# Shaping a minibinder against a thiol-disulfide oxidoreductase

The target was a thiol-disulfide oxidoreductase, or possibly one domain of it, from an unclassified member of the Bdellovibrionales. The site combined exposed strands with neighbouring loops and short helices, and an 85-residue minibinder was modelled against it.

Target sequence: MDKLTILYDGKCFMCENRVRHFLKLDKANVLTGQDYTQAEFDVSVYHLKMSDVDKYMHSIDSQGNVYQGIDTFIEIFKRIPKYKTLSRLLKLPLIKTIAQGFYHILAVYIRPRLPKRNCSKNVCQ

Starting binder: SPPSYRVQVDPEIFRRYRETFDRVVRLPDPARRRRGYESLRLRTEVLLAAARRQARTASPEDREYYQAAARDLERRLAEVLAALQ

Predicted starting complex, target first:
């Protein structure tokens, strides 16, 4: 199986933990993580902007193929035996469309910086 | 699943890559240098794959550029892998 590098926000604890979970399940050692906030890392080498990688999860294989959003999760899942059936289901056009919509909604609500701002303004109970 | 796109090599991207590579090699702190080499491994592998692909499909006048880029990237990849052992 070709190796896949997952781009993640190393300053976001939840994002890092999600990637760590996938790496723990990767028995074939074909997944790795790359913190895109490191000073030594330049997303523009991959023709990406920081706004792109902040919005949706991205991954890159060793052949230079770039995946984003739900396609990144499909690529991760097919490399993990536990999630292989889920990856097959997500490839079906109707299921993929629904999952893309759900992922977009979650990405909007998972923006981890919103709870801090909401707490400071109106939810400090 | 189909990719959104494939990484391509162009002279500006390759120039910035070489500058970053040279900066990492000169880092005095072994721990920081190792982290730099770990980051460069992916970049080097991806750019090498792109250069080889572009060399196969390029016009004759451009092919030599991509072949030379691939040879440089092969040398740099060998250096990166040796540094990470």
């Amino acid at each position: 199986m070709d190796k896949l590098t997952i781009l993640y926000d190393g300053k976001c604890f939840m994002c890092e933990n999600r990637v760590r979970h996938f790496l723990k399940l990767d028995k074939a050692n074909v997944l790795t993580g790359q913190d895109y906030t490191q000073a030594e890392f330049d997303v523009s080498v991959y023709h990406l902007k920081m706004s792109d990688v902040d919005k949706y999860m991205h991954s890159i294989d060793s052949q230079g193929n770039v995946y984003q959003g739900i396609d990144t999760f499909i690529e991760i899942f097919k490399r993990i035996p536990k999630y292989k059936t889920l990856s097959r289901l997500l490839k079906l056009p109707l299921i993929k469309t629904i999952a893309q919509g759900f992922y977009h909604i979650l990405a909007v609500y998972i923006r981890p910086r919103l709870p801090k701002r909401n707490c400071s303004k109106n939810v400090c109970q | 699943s189909p990719p959104s796109y494939r990484v391509q090599v162009d002279p500006e991207i390759f120039r910035r890559y070489r500058e970053t590579f040279d900066r990492v090699v000169r880092l005095p702190d072994p721990a920081r240098r190792r982290r730099g080499y770990e980051s460069l491994r992916l970049r080097t592998e991806v750019l090498l794959a792109a250069a080889r692909r572009q060399a196969r499909t390029a016009s004759p006048e451009d092919r030599e550029y991509y072949q030379a880029a691939a040879r440089d990237l092969e040398r740099r990849l060998a250096e990166v892998l040796a540094a990470l052992q």

All structures and binding outcomes described here were computed, not measured. Each design was compared with the baseline, the best design up to that point.

## Helix 2 and the paired strand

Versus the starting baseline, L42Q was predicted to bind about equally well. Leu42, in the binder's helix 2, had packed against target Thr5 and Tyr46, whereas glutamine only grazed that surface. Other contacts came and went, and the leucine's packing appeared dispensable. The mutation was not kept.

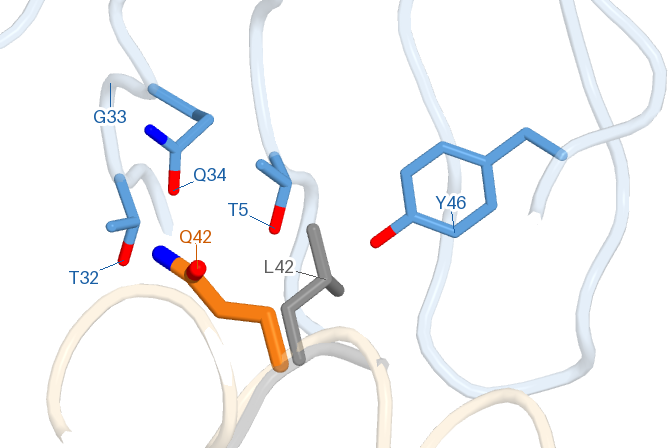
L42Q near target Thr5, Thr32, Gln34 and Tyr46, with the old side chain gray, the new one orange and target residues blue. Here and below, any dashes link polar atoms that lie close in one sampled model; a bond that most other predictions lack is treated as absent in the text.

The Y5H design had higher predicted affinity than the baseline. In the binder's strand, histidine preserved the backbone pairing with target Val66, the packing on His47, Leu48 and Val66, and the hydrogen bond to Tyr46's backbone. It gave up packing on Tyr46 and a hydrogen bond to His47's backbone, while binder Ser4 gained a hydrogen bond to Val66's backbone. The smaller ring may have let the strand settle differently in this background. Y5H entered the baseline.

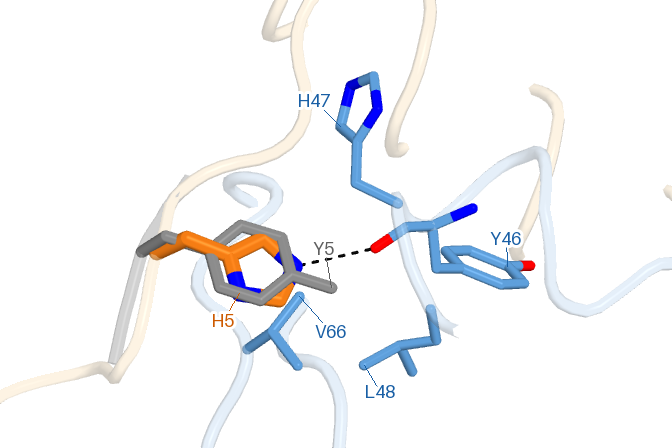
Y5H beside target Tyr46, His47, Leu48 and Val66.

## Helix 2 along the target's loops

R35Q left predicted affinity essentially as it was. Neither arginine nor glutamine at this helix 2 position made a steady contact with the target, so there was little to lose. Arg35 stayed.

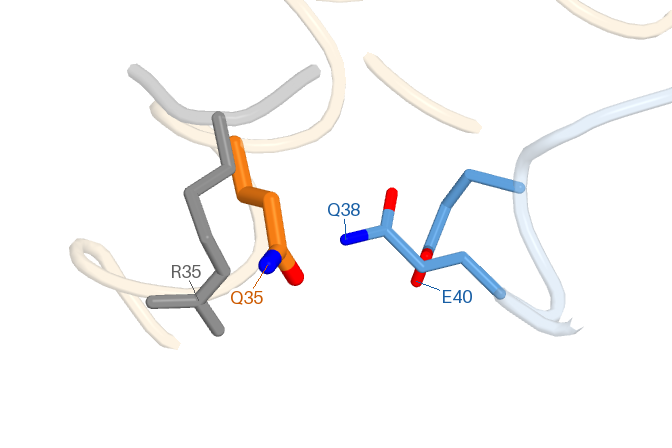
R35Q with target Gln38 and Glu40.

Introducing R53Y decreased predicted affinity. Arg53, farther along the helix, had donated a hydrogen bond to the backbone of target Gln63, but tyrosine found no lasting partner. Binder Arg32 also lost its salt bridge to target Glu40. Arginine's long, flexible side chain probably reached a backbone oxygen that the rigid ring could not, and it was retained.

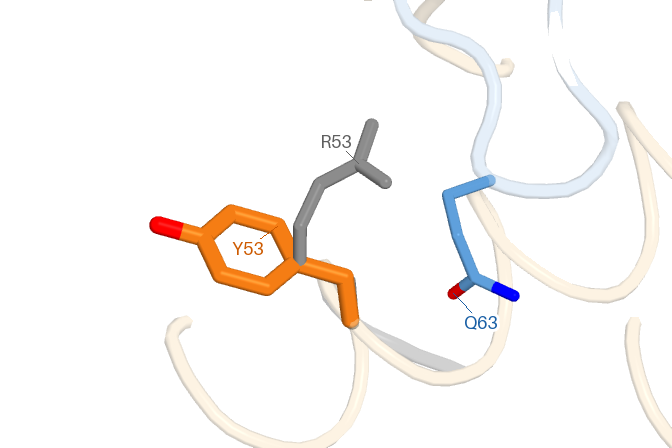
R53Y near target Gln63.

Against the baseline, E45T was predicted to bind far better. Binder Glu45 had only brushed target Ser62, whereas threonine packed against it. Earlier in the helix, Arg35 gained packing and a salt bridge with target Glu40, and Ser39 a hydrogen bond to its backbone. Removing a negative charge near a surface bearing Asp61 may have mattered more than any new contact. The baseline now carried Y5H and E45T.

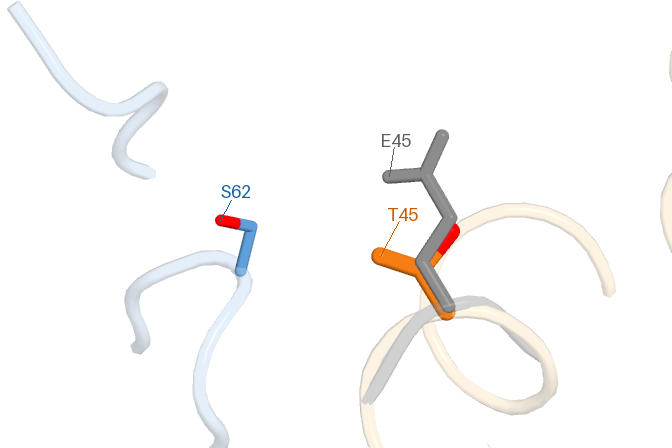
E45T beside target Ser62.

For V46A, predicted affinity was far lower. Binder Val46 had packed on target Tyr46 and Gly64, which alanine scarcely reached. Glycine has no side chain and leaves room for a neighbour to approach closely, so valine's branched methyl groups probably filled a space that alanine left open. The mutation was rejected.

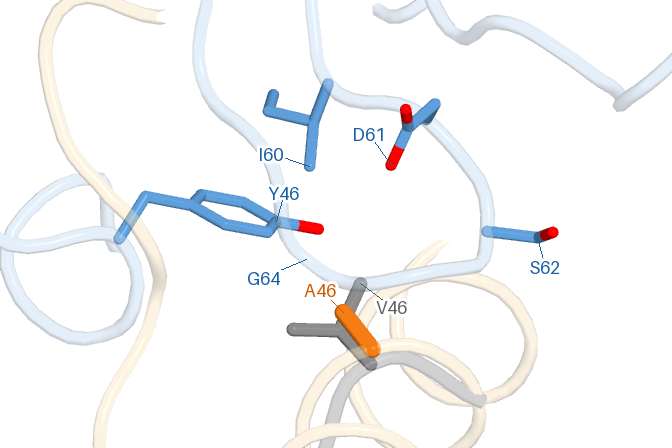
V46A among target Tyr46, Ile60, Ser62 and Gly64.

G36F weakened predicted affinity. Binder Gly36 had hardly contacted target Glu40, and phenylalanine packed on it, but the salt bridges from binder Arg32 and Arg35 both disappeared. The ring may have crowded out these charged partners while offering the carboxylate little in return. Glycine was kept.

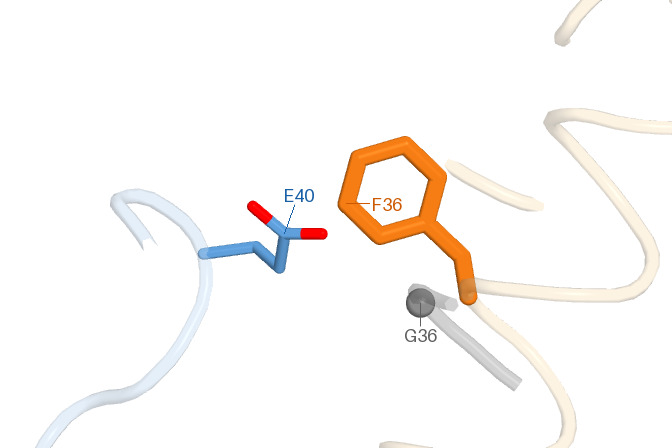
G36F next to target Glu40.

## The amino terminus

Introducing S1Y lowered predicted affinity. Binder Ser1 had packed on target Tyr67, Asp71 and Glu75, hydrogen bonding to Asp71 and, through its backbone, to Glu75. Tyrosine lost these contacts and lay against Tyr56 and Gln68 instead. A small polar residue apparently suited the acidic patch better, and serine remained.

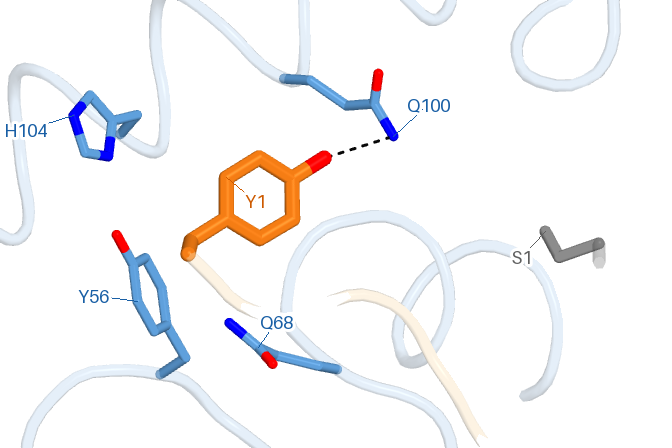
S1Y, with the old binder laid onto the new pose, near target Tyr56, Gln68, Gln100 and His104.

## The face of helix 2

Relative to the baseline, L42E was expected to bind about as well. Glutamate exchanged leucine's packing on target Thr5 and Tyr46 for contact with Thr32. Binder Arg35 and Ser39 let go of target Glu40, while Val7 and Ile13 gained packing on His47. As with glutamine, a flexible polar side chain was tolerated, but it was not adopted.

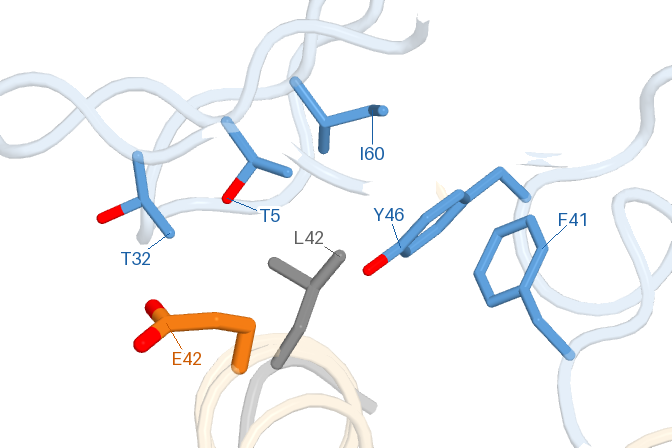
L42E near target Thr5, Thr32 and Tyr46.

The T45Q design showed similar predicted affinity, although glutamine made only glancing contact with target Ser62. Threonine's packing was therefore unlikely to explain the earlier large gain. Because glutamine resembles glutamate in size but is neutral, the comparison pointed toward loss of charge as the cause. Thr45 was retained.

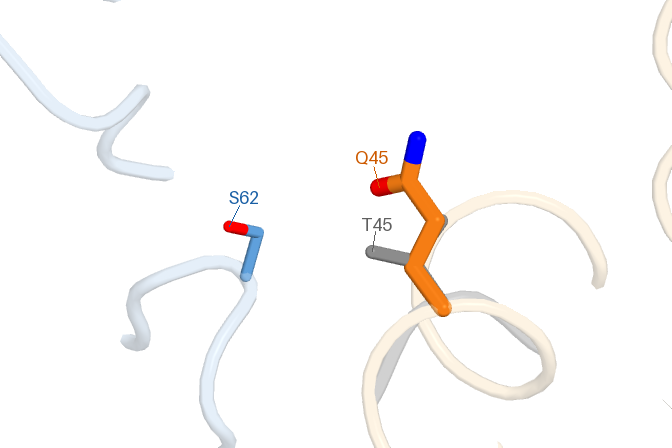
T45Q beside target Ser62.

R43I made no clear difference to predicted affinity. Like arginine, isoleucine packed on target Val45 and hydrogen bonded through its backbone to Tyr46, and it added packing on Tyr46. Binder Thr45 meanwhile lost its packing on Ser62. The positive charge at position 43 seemed unnecessary, but the baseline was unchanged.

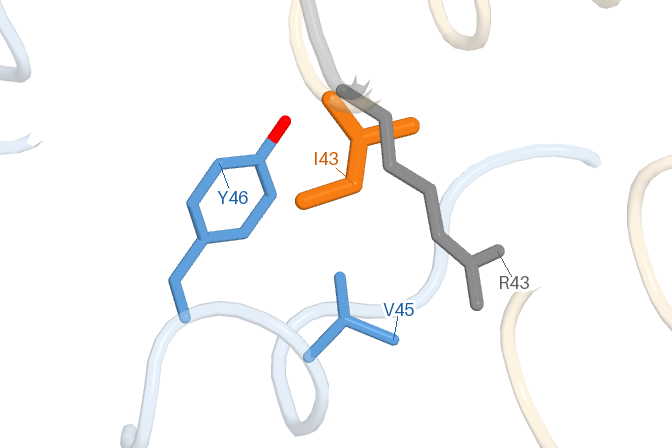
R43I against target Val45 and Tyr46.

Introducing V46N sharply decreased predicted affinity. Asparagine still packed on target Tyr46 but no longer on Gly64, and its polar amide was probably a poor substitute for valine's nonpolar surface. Binder Arg35 and Ser39 also released target Glu40, though that had happened without penalty in L42E. Together with V46A, this suggested that both shape and hydrophobicity mattered, and valine stayed.

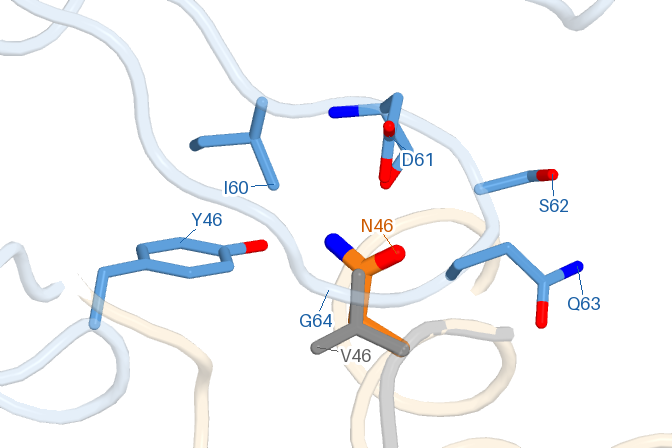
V46N among target Tyr46, Ile60, Ser62 and Gly64.

Versus the baseline, R32K was predicted to bind comparably. Binder Arg32 had formed a salt bridge with target Glu40, whereas lysine kept the charge but made only slight contact. That bridge alone appeared expendable, perhaps because binder Arg35 still engaged the glutamate. The mutation was not carried forward.

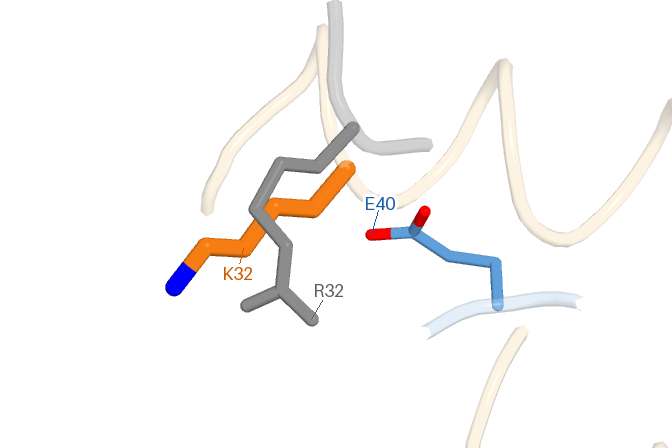
R32K near target Glu40.

With L42Y, predicted affinity was lower. Tyrosine moved from leucine's contacts on target Thr5 and Tyr46 to Thr32, much as glutamate had done without penalty. This time, however, binder Ser1 lost its hydrogen bond to Asp71 and packing on Glu75, and His5 its packing on His47. The bulky ring may have shifted the binder enough to loosen its amino-terminal end. Leu42 was kept.

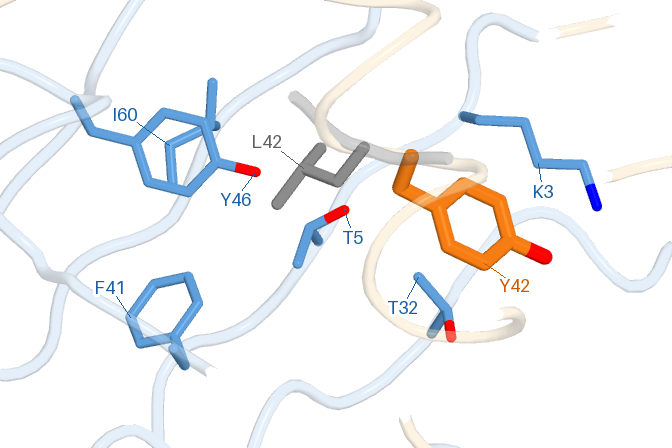
L42Y near target Thr5, Thr32 and Tyr46.

## The strand and its adjoining loop

The reversion H5Y left predicted affinity roughly unchanged. Tyrosine kept the pairing with target Val66 but lacked histidine's hydrogen bond to Tyr46's backbone and its packing on Leu48. It packed on Tyr46 itself, while binder Val7 and Val46 ceased to. Histidine's earlier advantage thus did not recur with Thr45 present, for reasons the contacts did not reveal. His5 remained.

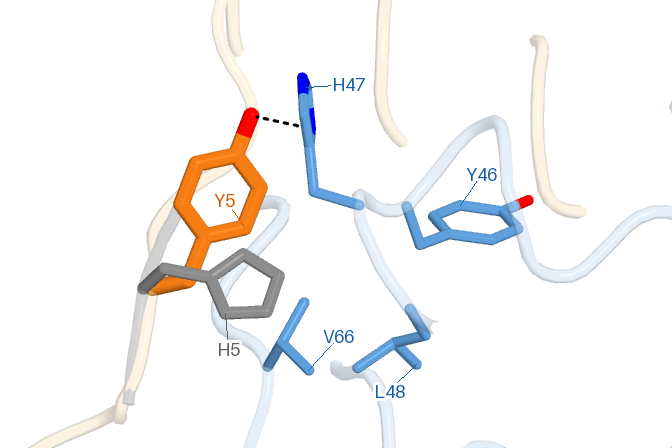
H5Y beside target Tyr46, His47, Leu48 and Val66.

Introducing V7A reduced predicted affinity. In the loop after the binder's strand, alanine preserved the backbone hydrogen bond and packing with target Gly64 but lost valine's packing on Tyr46. Binder Arg35 and Ser39 again released Glu40. The shorter side chain probably left Tyr46 less well covered, and the mutation was discarded.

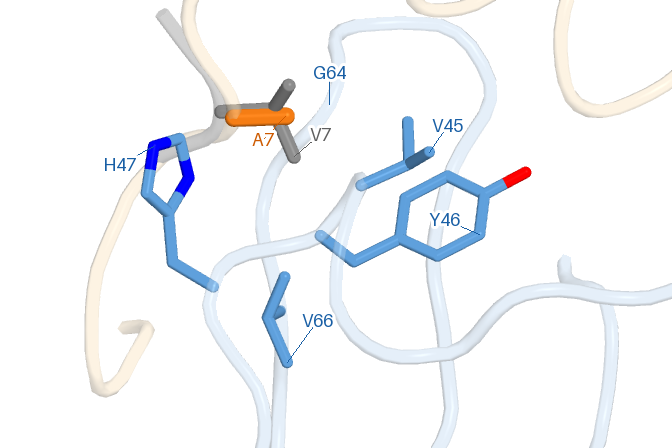
V7A near target Tyr46, His47, Gly64 and Val66.

## What the target favored

The best design combined Y5H and E45T. It had a confidently modelled interface and was predicted to bind far better than the starting binder.

Final binder: SPPSHRVQVDPEIFRRYRETFDRVVRLPDPARRRRGYESLRLRTTVLLAAARRQARTASPEDREYYQAAARDLERRLAEVLAALQ

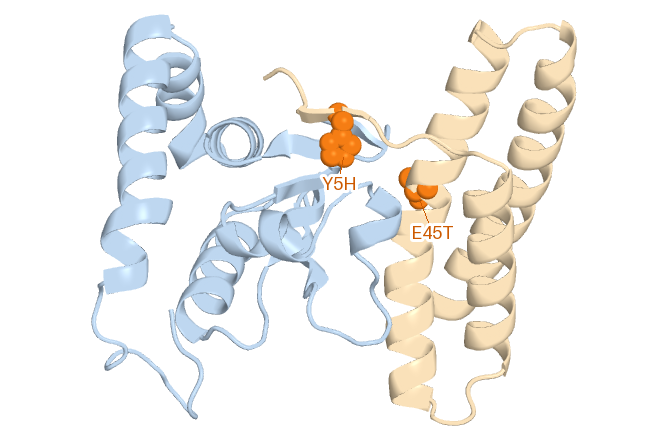
The final complex, with the target pale blue, the binder pale orange and the side chains that differ from the start as orange spheres.

The predictions favored an interface built on backbone pairing with target Val66 and Gly64 and on nonpolar packing around Tyr46 and Gly64. Binder Val46 was the most sensitive residue tested, and Val7 also contributed. Branched hydrophobic side chains were preferred to alanine at both positions, and to asparagine at 46.

Around this core, the models favored a neutral residue at binder position 45, a small polar residue at position 1 facing target Asp71 and Glu75, and arginine at 53 reaching Gln63's backbone. Histidine and tyrosine both served at position 5 once Thr45 was present. Position 42 accepted leucine, glutamine or glutamate, position 43 arginine or isoleucine, and position 32 arginine or lysine.

The changes the predictions disfavored were a negative charge at 45, smaller or polar replacements for Val46, shortening of Val7, and the bulky aromatic rings tried at positions 1, 36, 42 and 53.